# Reshaping a minibinder against a Knr4/Smi1-like protein

The target is a Knr4/Smi1-like domain-containing protein from an unclassified Devosia, possibly a single domain of it.

Target sequence: MVTFFDPGPELDGAGGQRLERALGHALPGDYGAFLRSHNGGRPEPCYVPIPDFPGGIVDVQVLLGWGAKPQSSDIRWALPEVRARFPDDTLLPIAWDSSGNLFVLRFDDGRATAVEYADLLARPAEFHFVALSFTAFVNSLRSVPYS

Starting binder, a 73-residue minibinder: MDKRYEEFREKLRRLLKKNPGLSEEEYEIIFLKLKADFNDKVHYENDLSPDAAKKIHMKLYDIFKEVLKEVLQ

In silico complex, binder last:
Amino acid sequence: MVTFFDPGPELDGAGGQRLERALGHALPGDYGAFLRSHNGGRPEPCYVPIPDFPGGIVDVQVLLGWGAKPQSSDIRWALPEVRARFPDDTLLPIAWDSSGNLFVLRFDDGRATAVEYADLLARPAEFHFVALSFTAFVNSLRSVPYS
Amino acid sequence: MDKRYEEFREKLRRLLKKNPGLSEEEYEIIFLKLKADFNDKVHYENDLSPDAAKKIHMKLYDIFKEVLKEVLQ
């Protein structure tokens, strides 16, 4: 079971509509439900396997929310930045990790197709598959041992 | 922040010495865990951003390489 610490402010219907208008697409139902129930936060456990990424695992430092504090946790701040960086893609930033890289929902033809990890330190930036849905992404969160 | 970096260094040194003979991948997992804990404490007290996390990552990674070299000789 994943616990979300420091959730964002309660998201009303107007806020959800503003996000969808800003995005240009409807949200997938599972991600929309997360925003209504938590609207961001710090997950525990927070480690996610990414098999095709070096080391095979990263963390989720913060899940973003609409109108969340601080500004760096706010989708309103993150979405324009991602669009400017990746103008040929349709991406919704949903989280960032302890290296300052991003997790995004990828959209194709108005539908979310995957959660991906954007390695912004790579040149050019590289995207790595994480999960087929936000729910699958959350369900993949786990602890890691010290060895 | 200087105190936090020294605490990270000491905890890392302790964990690497406690866990000898690990693979490079396993050392990276130890680093990831300590970095996540470091950033979690910073975020709890301050407004941590992705840009700040990147800068911290670079500093912590330098420390990680230094300590790893010390321990592995």
């Amino acid at each position: 079971m994943v616990t979300f610490f420091d959730p964002g402010p309660e998201l009303d219907g107007a806020g959800g509509q503003r996000l969808e208008r800003a995005l240009g697409h409807a949200l997938p139902g599972d991600y929309g439900a997360f925003l209504r129930s938590h609207n961001g936060g710090r997950p525990e456990p927070c480690y996610v396997p990414i098999p095709d990424f070096p080391g095979g695992i990263v963390d989720v430092q913060v899940l973003l929310g609409w109108g969340a504090k601080p500004q760096s946790s706010d989708i309103r701040w993150a979405l324009p930045e991602v669009r400017a960086r990746f103008p040929d893609d349709t991406l919704l930033p949903i989280a960032w990790d302890s290296s300052g890289n991003l997790f995004v929902l990828r959209f194709d033809d108005g539908r979310a197709t995957a959660v991906e990890y954007a390695d912004l330190l790579a040149r050019p930036a590289e995207f790595h598959f994480v999960a087929l849905s936000f729910t699958a992404f959350v369900n993949s969160l786990r602890s890691v041992p010290y060895s | 922040m200087d105190k936090r970096y020294e605490e990270f260094r000491e905890k890392l040194r302790r964990l690497l010495k406690k866990n000898p003979g690990l693979s490079e991948e396993e050392y990276e997992i130890i680093f990831l865990k300590l970095k996540a804990d470091f950033n979690d404490k910073v975020h709890y007290e301050n407004d941590l951003s992705p840009d700040a996390a990147k800068k911290i990552h670079m500093k912590l990674y330098d420390i990680f390489k230094e300590v790893l070299k010390e321990v592995l000789q």

The site spans target strands carrying Tyr47, Asp59 and Trp96, helices carrying Ser72 and Trp77, and loops around Ser98, Leu121 and Tyr146. The binder meets it with its second and third helices and the loop between them. All structures and binding effects here come from computation, not experiment.

Each variant is compared with the reference, the best design so far. Replaced residues are always the binder's, and their contact partners are the target's.

## 1. L15H, L32M and A53P

Leu32 in helix 2 rests on Tyr47, Ile57, Val58 and Asp59. Leu15 in helix 1 has no stable partner, and Ala53 in helix 3 grazes the Trp96–Gly100 stretch. With these replacements, predicted binding falls sharply, and no reliable pose emerges. Proline may distort helix 3, but any of the three could be responsible.

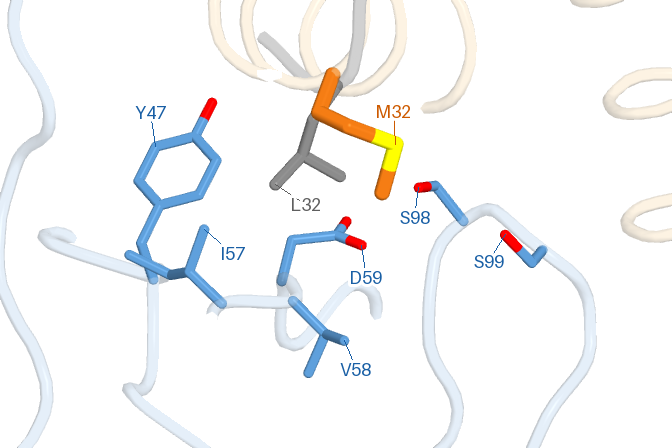
L32M overlaid on the reference pose near target Tyr47, Ile57 and Asp59, with the old side chain gray, the new one orange and target residues blue. Throughout, dashed lines are the polar contacts of just the one model drawn; some don't hold up in repeat predictions, and the text doesn't count them.

## 2. E26L, K35M and D47E

In helix 2, Glu26 makes no lasting contact, while Lys35 lies against Ser98 and hydrogen-bonds to Ser99. The loop residue Asp47 touches Pro70 and hydrogen-bonds to Ser72. The variant is predicted to bind far more weakly than the reference. It cannot be placed with confidence; disrupted serine hydrogen bonds are one possible cause.

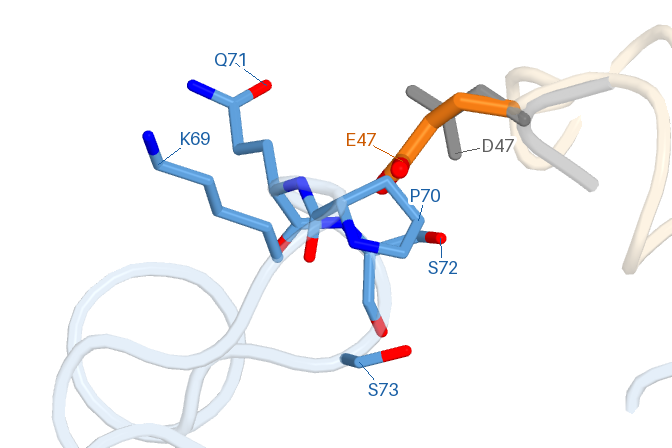
D47E overlaid on the reference pose beside target Pro70, Gln71 and Ser72.

## 3. L32E, L34F and A36L

Along helix 2, Leu32 covers the patch around Tyr47 and Ile57, Ala36 touches Tyr47 and Asp59, and Leu34 has no regular partner. These replacements greatly reduce modelled binding. Glu32 brings a negative charge close to Asp59, Leu36 meets Asp59, Gln61 and Ser98, and Phe34 remains unengaged. Trading hydrophobic packing for charge repulsion is the likeliest culprit, though it is not tested alone.

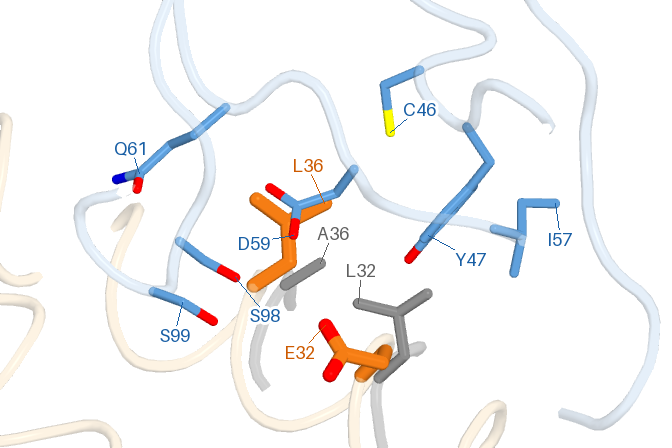
L32E and A36L near target Tyr47, Ile57, Asp59 and Gln61.

## 4. K33R

Lys33 in helix 2 leans on Val144. K33R is expected to make the binder much less potent at binding. Arginine hydrogen-bonds to the backbone of Val144 and Tyr146 and reaches Ser147, but the binder's Ala36 leaves Tyr47 and Asp59, and its Leu48 leaves Trp96. Gripping the target's tail may shift the binder off more central contacts.

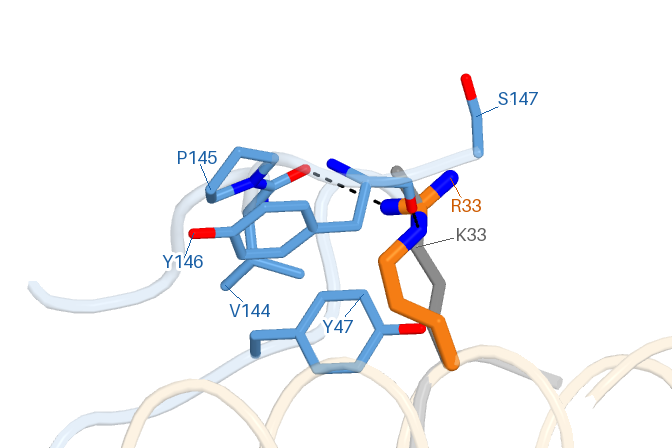
K33R beside the target's Val144–Ser147 tail.

## 5. D47K

Asp47 sits against Pro70 and accepts a hydrogen bond from Ser72. With lysine here, computed binding drops steeply, leaving no dependable pose. Since the Glu47 variant also lacked one, the loop may need aspartate's short reach as well as its charge.

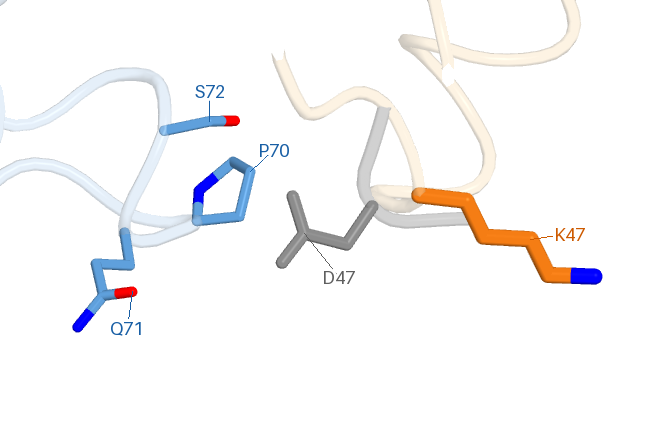
D47K overlaid on the reference pose near target Pro70, Gln71 and Ser72.

## 6. E26D

Glu26, early in helix 2, has no persistent partner in the reference. Against that reference, the variant is predicted to bind far more weakly. Its pose is uncertain, and the contacts offer no explanation for so large an effect.

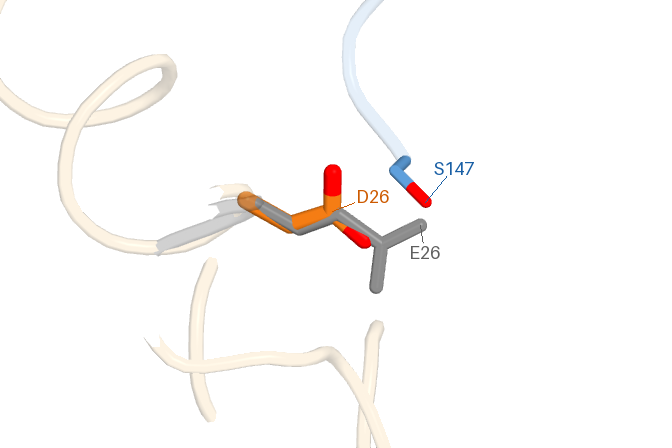
E26D overlaid on the reference pose near target Ser147.

## 7. D51P

Asp51, near the start of helix 3, makes no stable contact. D51P boosts predicted binding and is carried into the reference. Proline finds no partner either, and the only new encounter, binder Lys54 near target Arg123, pairs like charges, so contacts do not explain the gain. Proline suits a helix's first turn and may stiffen this one.

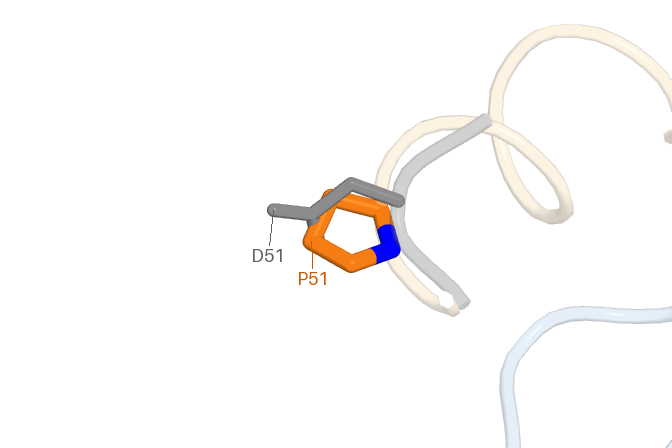
D51P, with no target residue close enough to draw.

## 8. N39I, S49F and K54R

Asn39 in helix 2 touches Ser98 and hydrogen-bonds to its backbone, and Ser49 in the loop brushes Ser72. Lys54 in helix 3 rests on Leu121, near Arg123. Together, the replacements make the binder more potent in the prediction, and all three join the reference.

Ile39 lies against Gln61 and Ser98, while Phe49 covers Gln71, Ser72 and Trp77. Arg54 hydrogen-bonds to the Gly100 backbone and lies along Leu120 and Leu121, although near the like-charged Arg85. Broader packing probably helps, but the credit cannot be divided here.

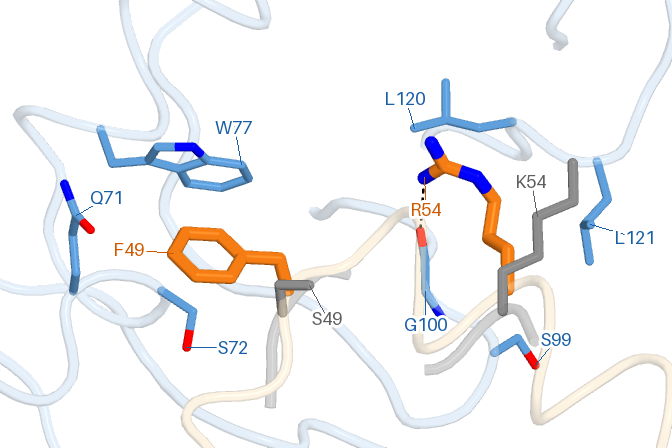
K54R and S49F with target Gln71, Ser72, Trp77, Gly100, Leu120 and Leu121.

## 9. A36T and V42L

In helix 2, Ala36 now touches only Asp59, and Val42 has no steady partner. With this pair, modelled binding goes up, and the variant becomes the reference. Thr36 nestles against Tyr47 and Asp59 and hydrogen-bonds to both, while Leu42 stays out of contact. A small hydroxyl-bearing residue plausibly suits these polar neighbours, though an indirect contribution from Leu42 remains possible.

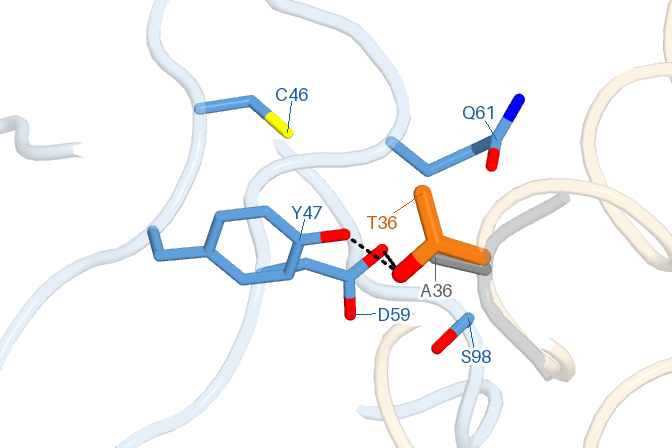
A36T beside target Tyr47 and Asp59.

## 10. H43L

His43 in helix 2 hydrogen-bonds to Gln61, Ser72 and Ser73 and touches Val62, Pro70 and Trp96. The variant and the reference are predicted to bind about equally, so histidine stays. Leucine keeps only Trp96, and the binder's Thr36 and Asp40 also lose hydrogen bonds. Perhaps the histidine's bonds barely repay the cost of removing it from water.

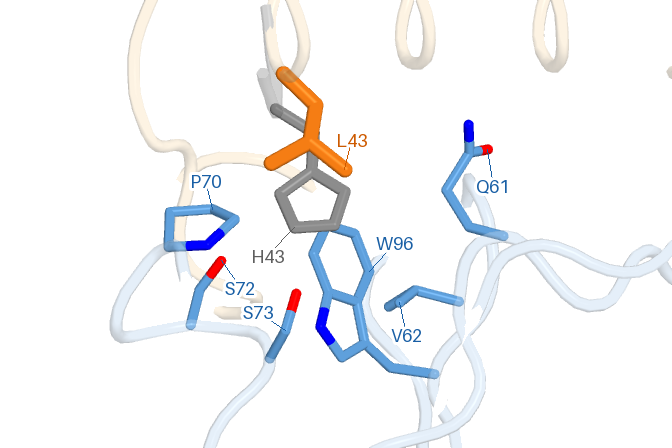
H43L among target Gln61, Pro70, Ser72, Ser73 and Trp96.

## 11. M58L

Met58 in helix 3 rests on Leu121. M58L leaves computed binding essentially unaltered and is not adopted. Leucine makes the same contact, suggesting that either hydrophobic side chain serves.

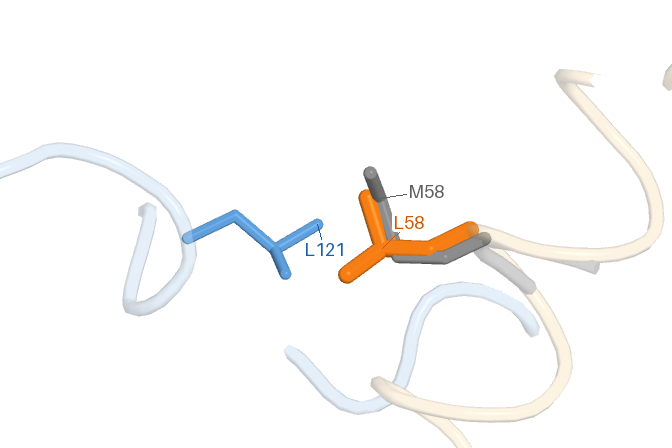
M58L against target Leu121.

## 12. D40A and Y44W

In helix 2, Asp40 forms a salt bridge with Arg42 and a hydrogen bond with Gln61, while Tyr44 lies on Arg42 and Pro70. The pair is expected to leave the binder about as potent, and the reference stands. Ala40 only skims Gln61, whereas Trp44 keeps tyrosine's partners and adds Asp6. Either the salt bridge matters little or the larger ring offsets its loss.

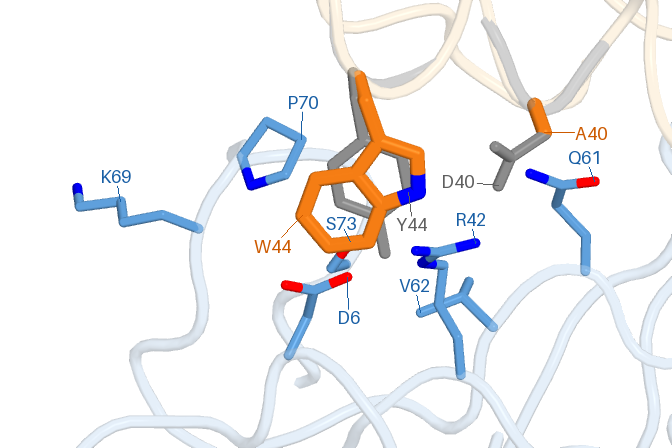
Y44W and D40A near target Asp6, Arg42, Gln61 and Pro70.

## 13. E28L and R54W

Glu28 in helix 2 grazes Gly55. Arg54 hydrogen-bonds to the Gly100 backbone and touches Leu120 and Leu121. With these replacements, predicted binding goes down. Leu28 has no stable partner, Trp54 retains only Leu121, and the binder's Ile39 and His43 lose Trp96. A rigid ring probably cannot match arginine's reach to the backbone, though E28L may contribute.

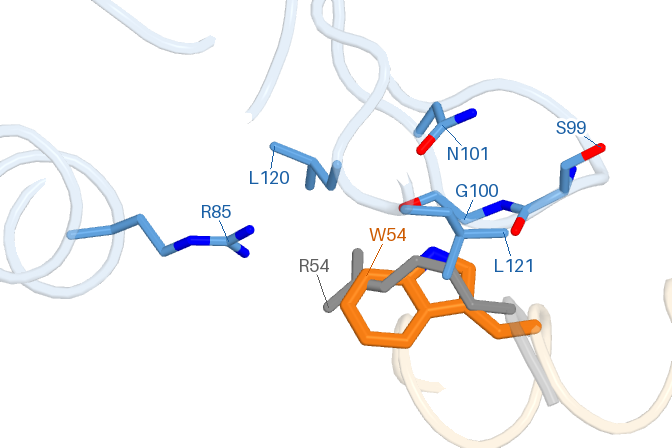
R54W near target Arg85, Gly100, Leu120 and Leu121.

## 14. I39L, F49V and P50A

Ile39 touches Gln61, Trp96 and Ser98, and Phe49 covers Gln71, Ser72 and Trp77. Pro50, opening helix 3, sits against Trp77, Trp96 and Gly100. The variant is modelled as binding far more weakly than the reference. Leu39 keeps only Ser98, neither Val49 nor Ala50 holds Trp77, and binder Asp40 loses its salt bridge. Thinner packing over the target's tryptophans is a likely cause.

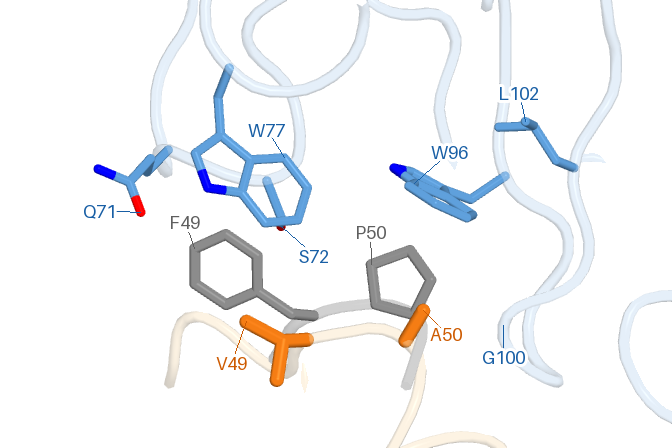
P50A and F49V near target Ser72, Trp77, Trp96 and Gly100.

## 15. F49A

Phe49 extends from the loop across Gln71, Ser72 and Trp77. F49A reduces predicted binding. Alanine keeps only Trp77, and the binder's Thr36 and His43 lose hydrogen bonds to Asp59 and Gln61, respectively. This lone replacement shows that the ring contributes in the model, perhaps also by steadying helix 2.

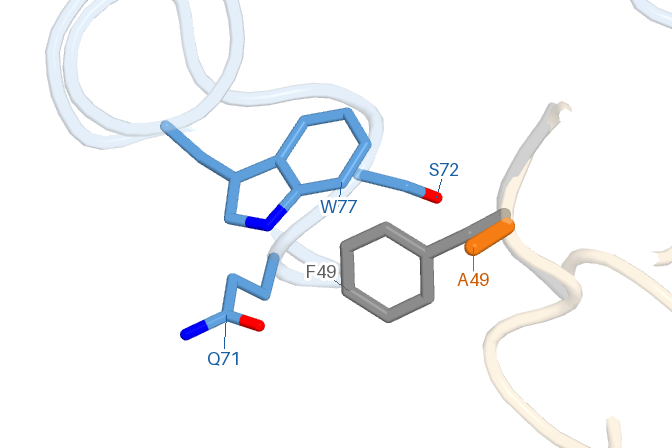
F49A beside target Gln71, Ser72 and Trp77.

## 16. I29L, I39T and F49W

Ile29 in helix 2 rests on Val144 and Tyr146. Ile39 meets Gln61, Trp96 and Ser98, and Phe49 spans Gln71, Ser72 and Trp77. These replacements are expected to make the binder less potent. Leu29 trades Tyr146 for Pro145, Thr39 loses Trp96, and Trp49 abandons phenylalanine's partners to hydrogen-bond with Gln61. The binder's Glu26 and Lys33 also lose hydrogen bonds to Tyr146. Tryptophan may be too bulky here, but its effect is not isolated.

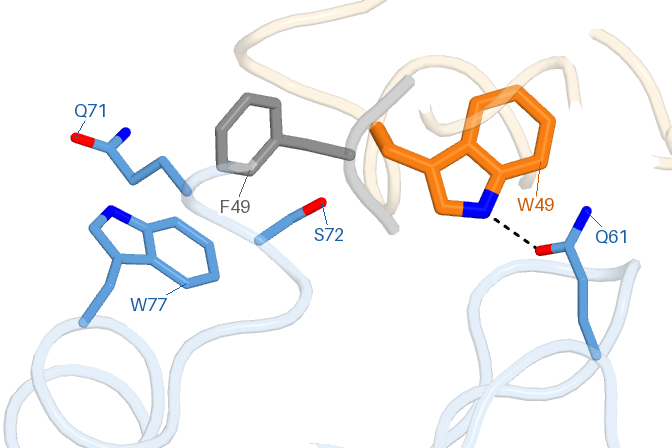
F49W with target Gln61, Gln71, Ser72 and Trp77.

## What this target wants from a binder

The best design is variant 9, carrying A36T, N39I, V42L, S49F, D51P and K54R. It is predicted to bind far better than the starting binder, with a confidently modelled interface.

Final sequence: MDKRYEEFREKLRRLLKKNPGLSEEEYEIIFLKLKTDFIDKLHYENDLFPPAARKIHMKLYDIFKEVLKEVLQ

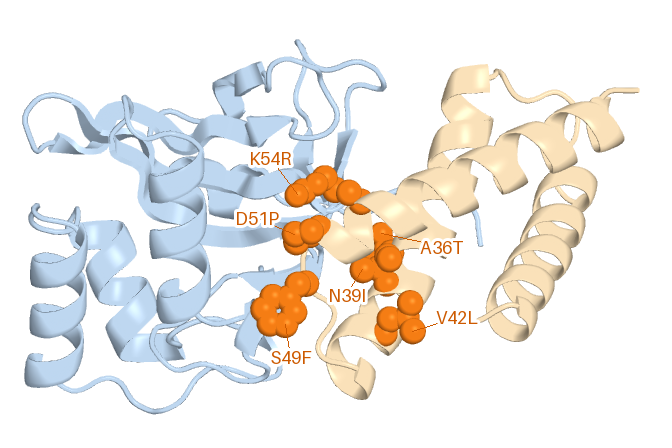
The final complex, with the target pale blue, the binder pale orange and side chains that differ from the start as orange spheres.

Along the binder's helix 2, the predictions favor hydrophobic Leu32 on the target's Tyr47–Ile57 patch, small polar Thr36 against Tyr47 and Asp59, and branched Ile39 over Trp96. Glu26, Ile29 and Lys33 hold the target's tail at Tyr146. Further on, they favor short, acidic Asp47 at Ser72, aromatic Phe49 and compact Pro50 against Trp77, proline at 51, and long, hydrogen-bonding Arg54 reaching Gly100. Of these, only positions 26, 33, 47, 49 and 51 are tested singly.

Binder positions 43 and 58 tolerate leucine, and Ala40 with Trp44 is about neutral. The predictions argue against a small residue at 49, lysine at 47 and, less directly, an acid facing the target's Asp59. They also disfavor E26D and K33R, so even conservative replacements deserve caution, including those that add hydrogen bonds.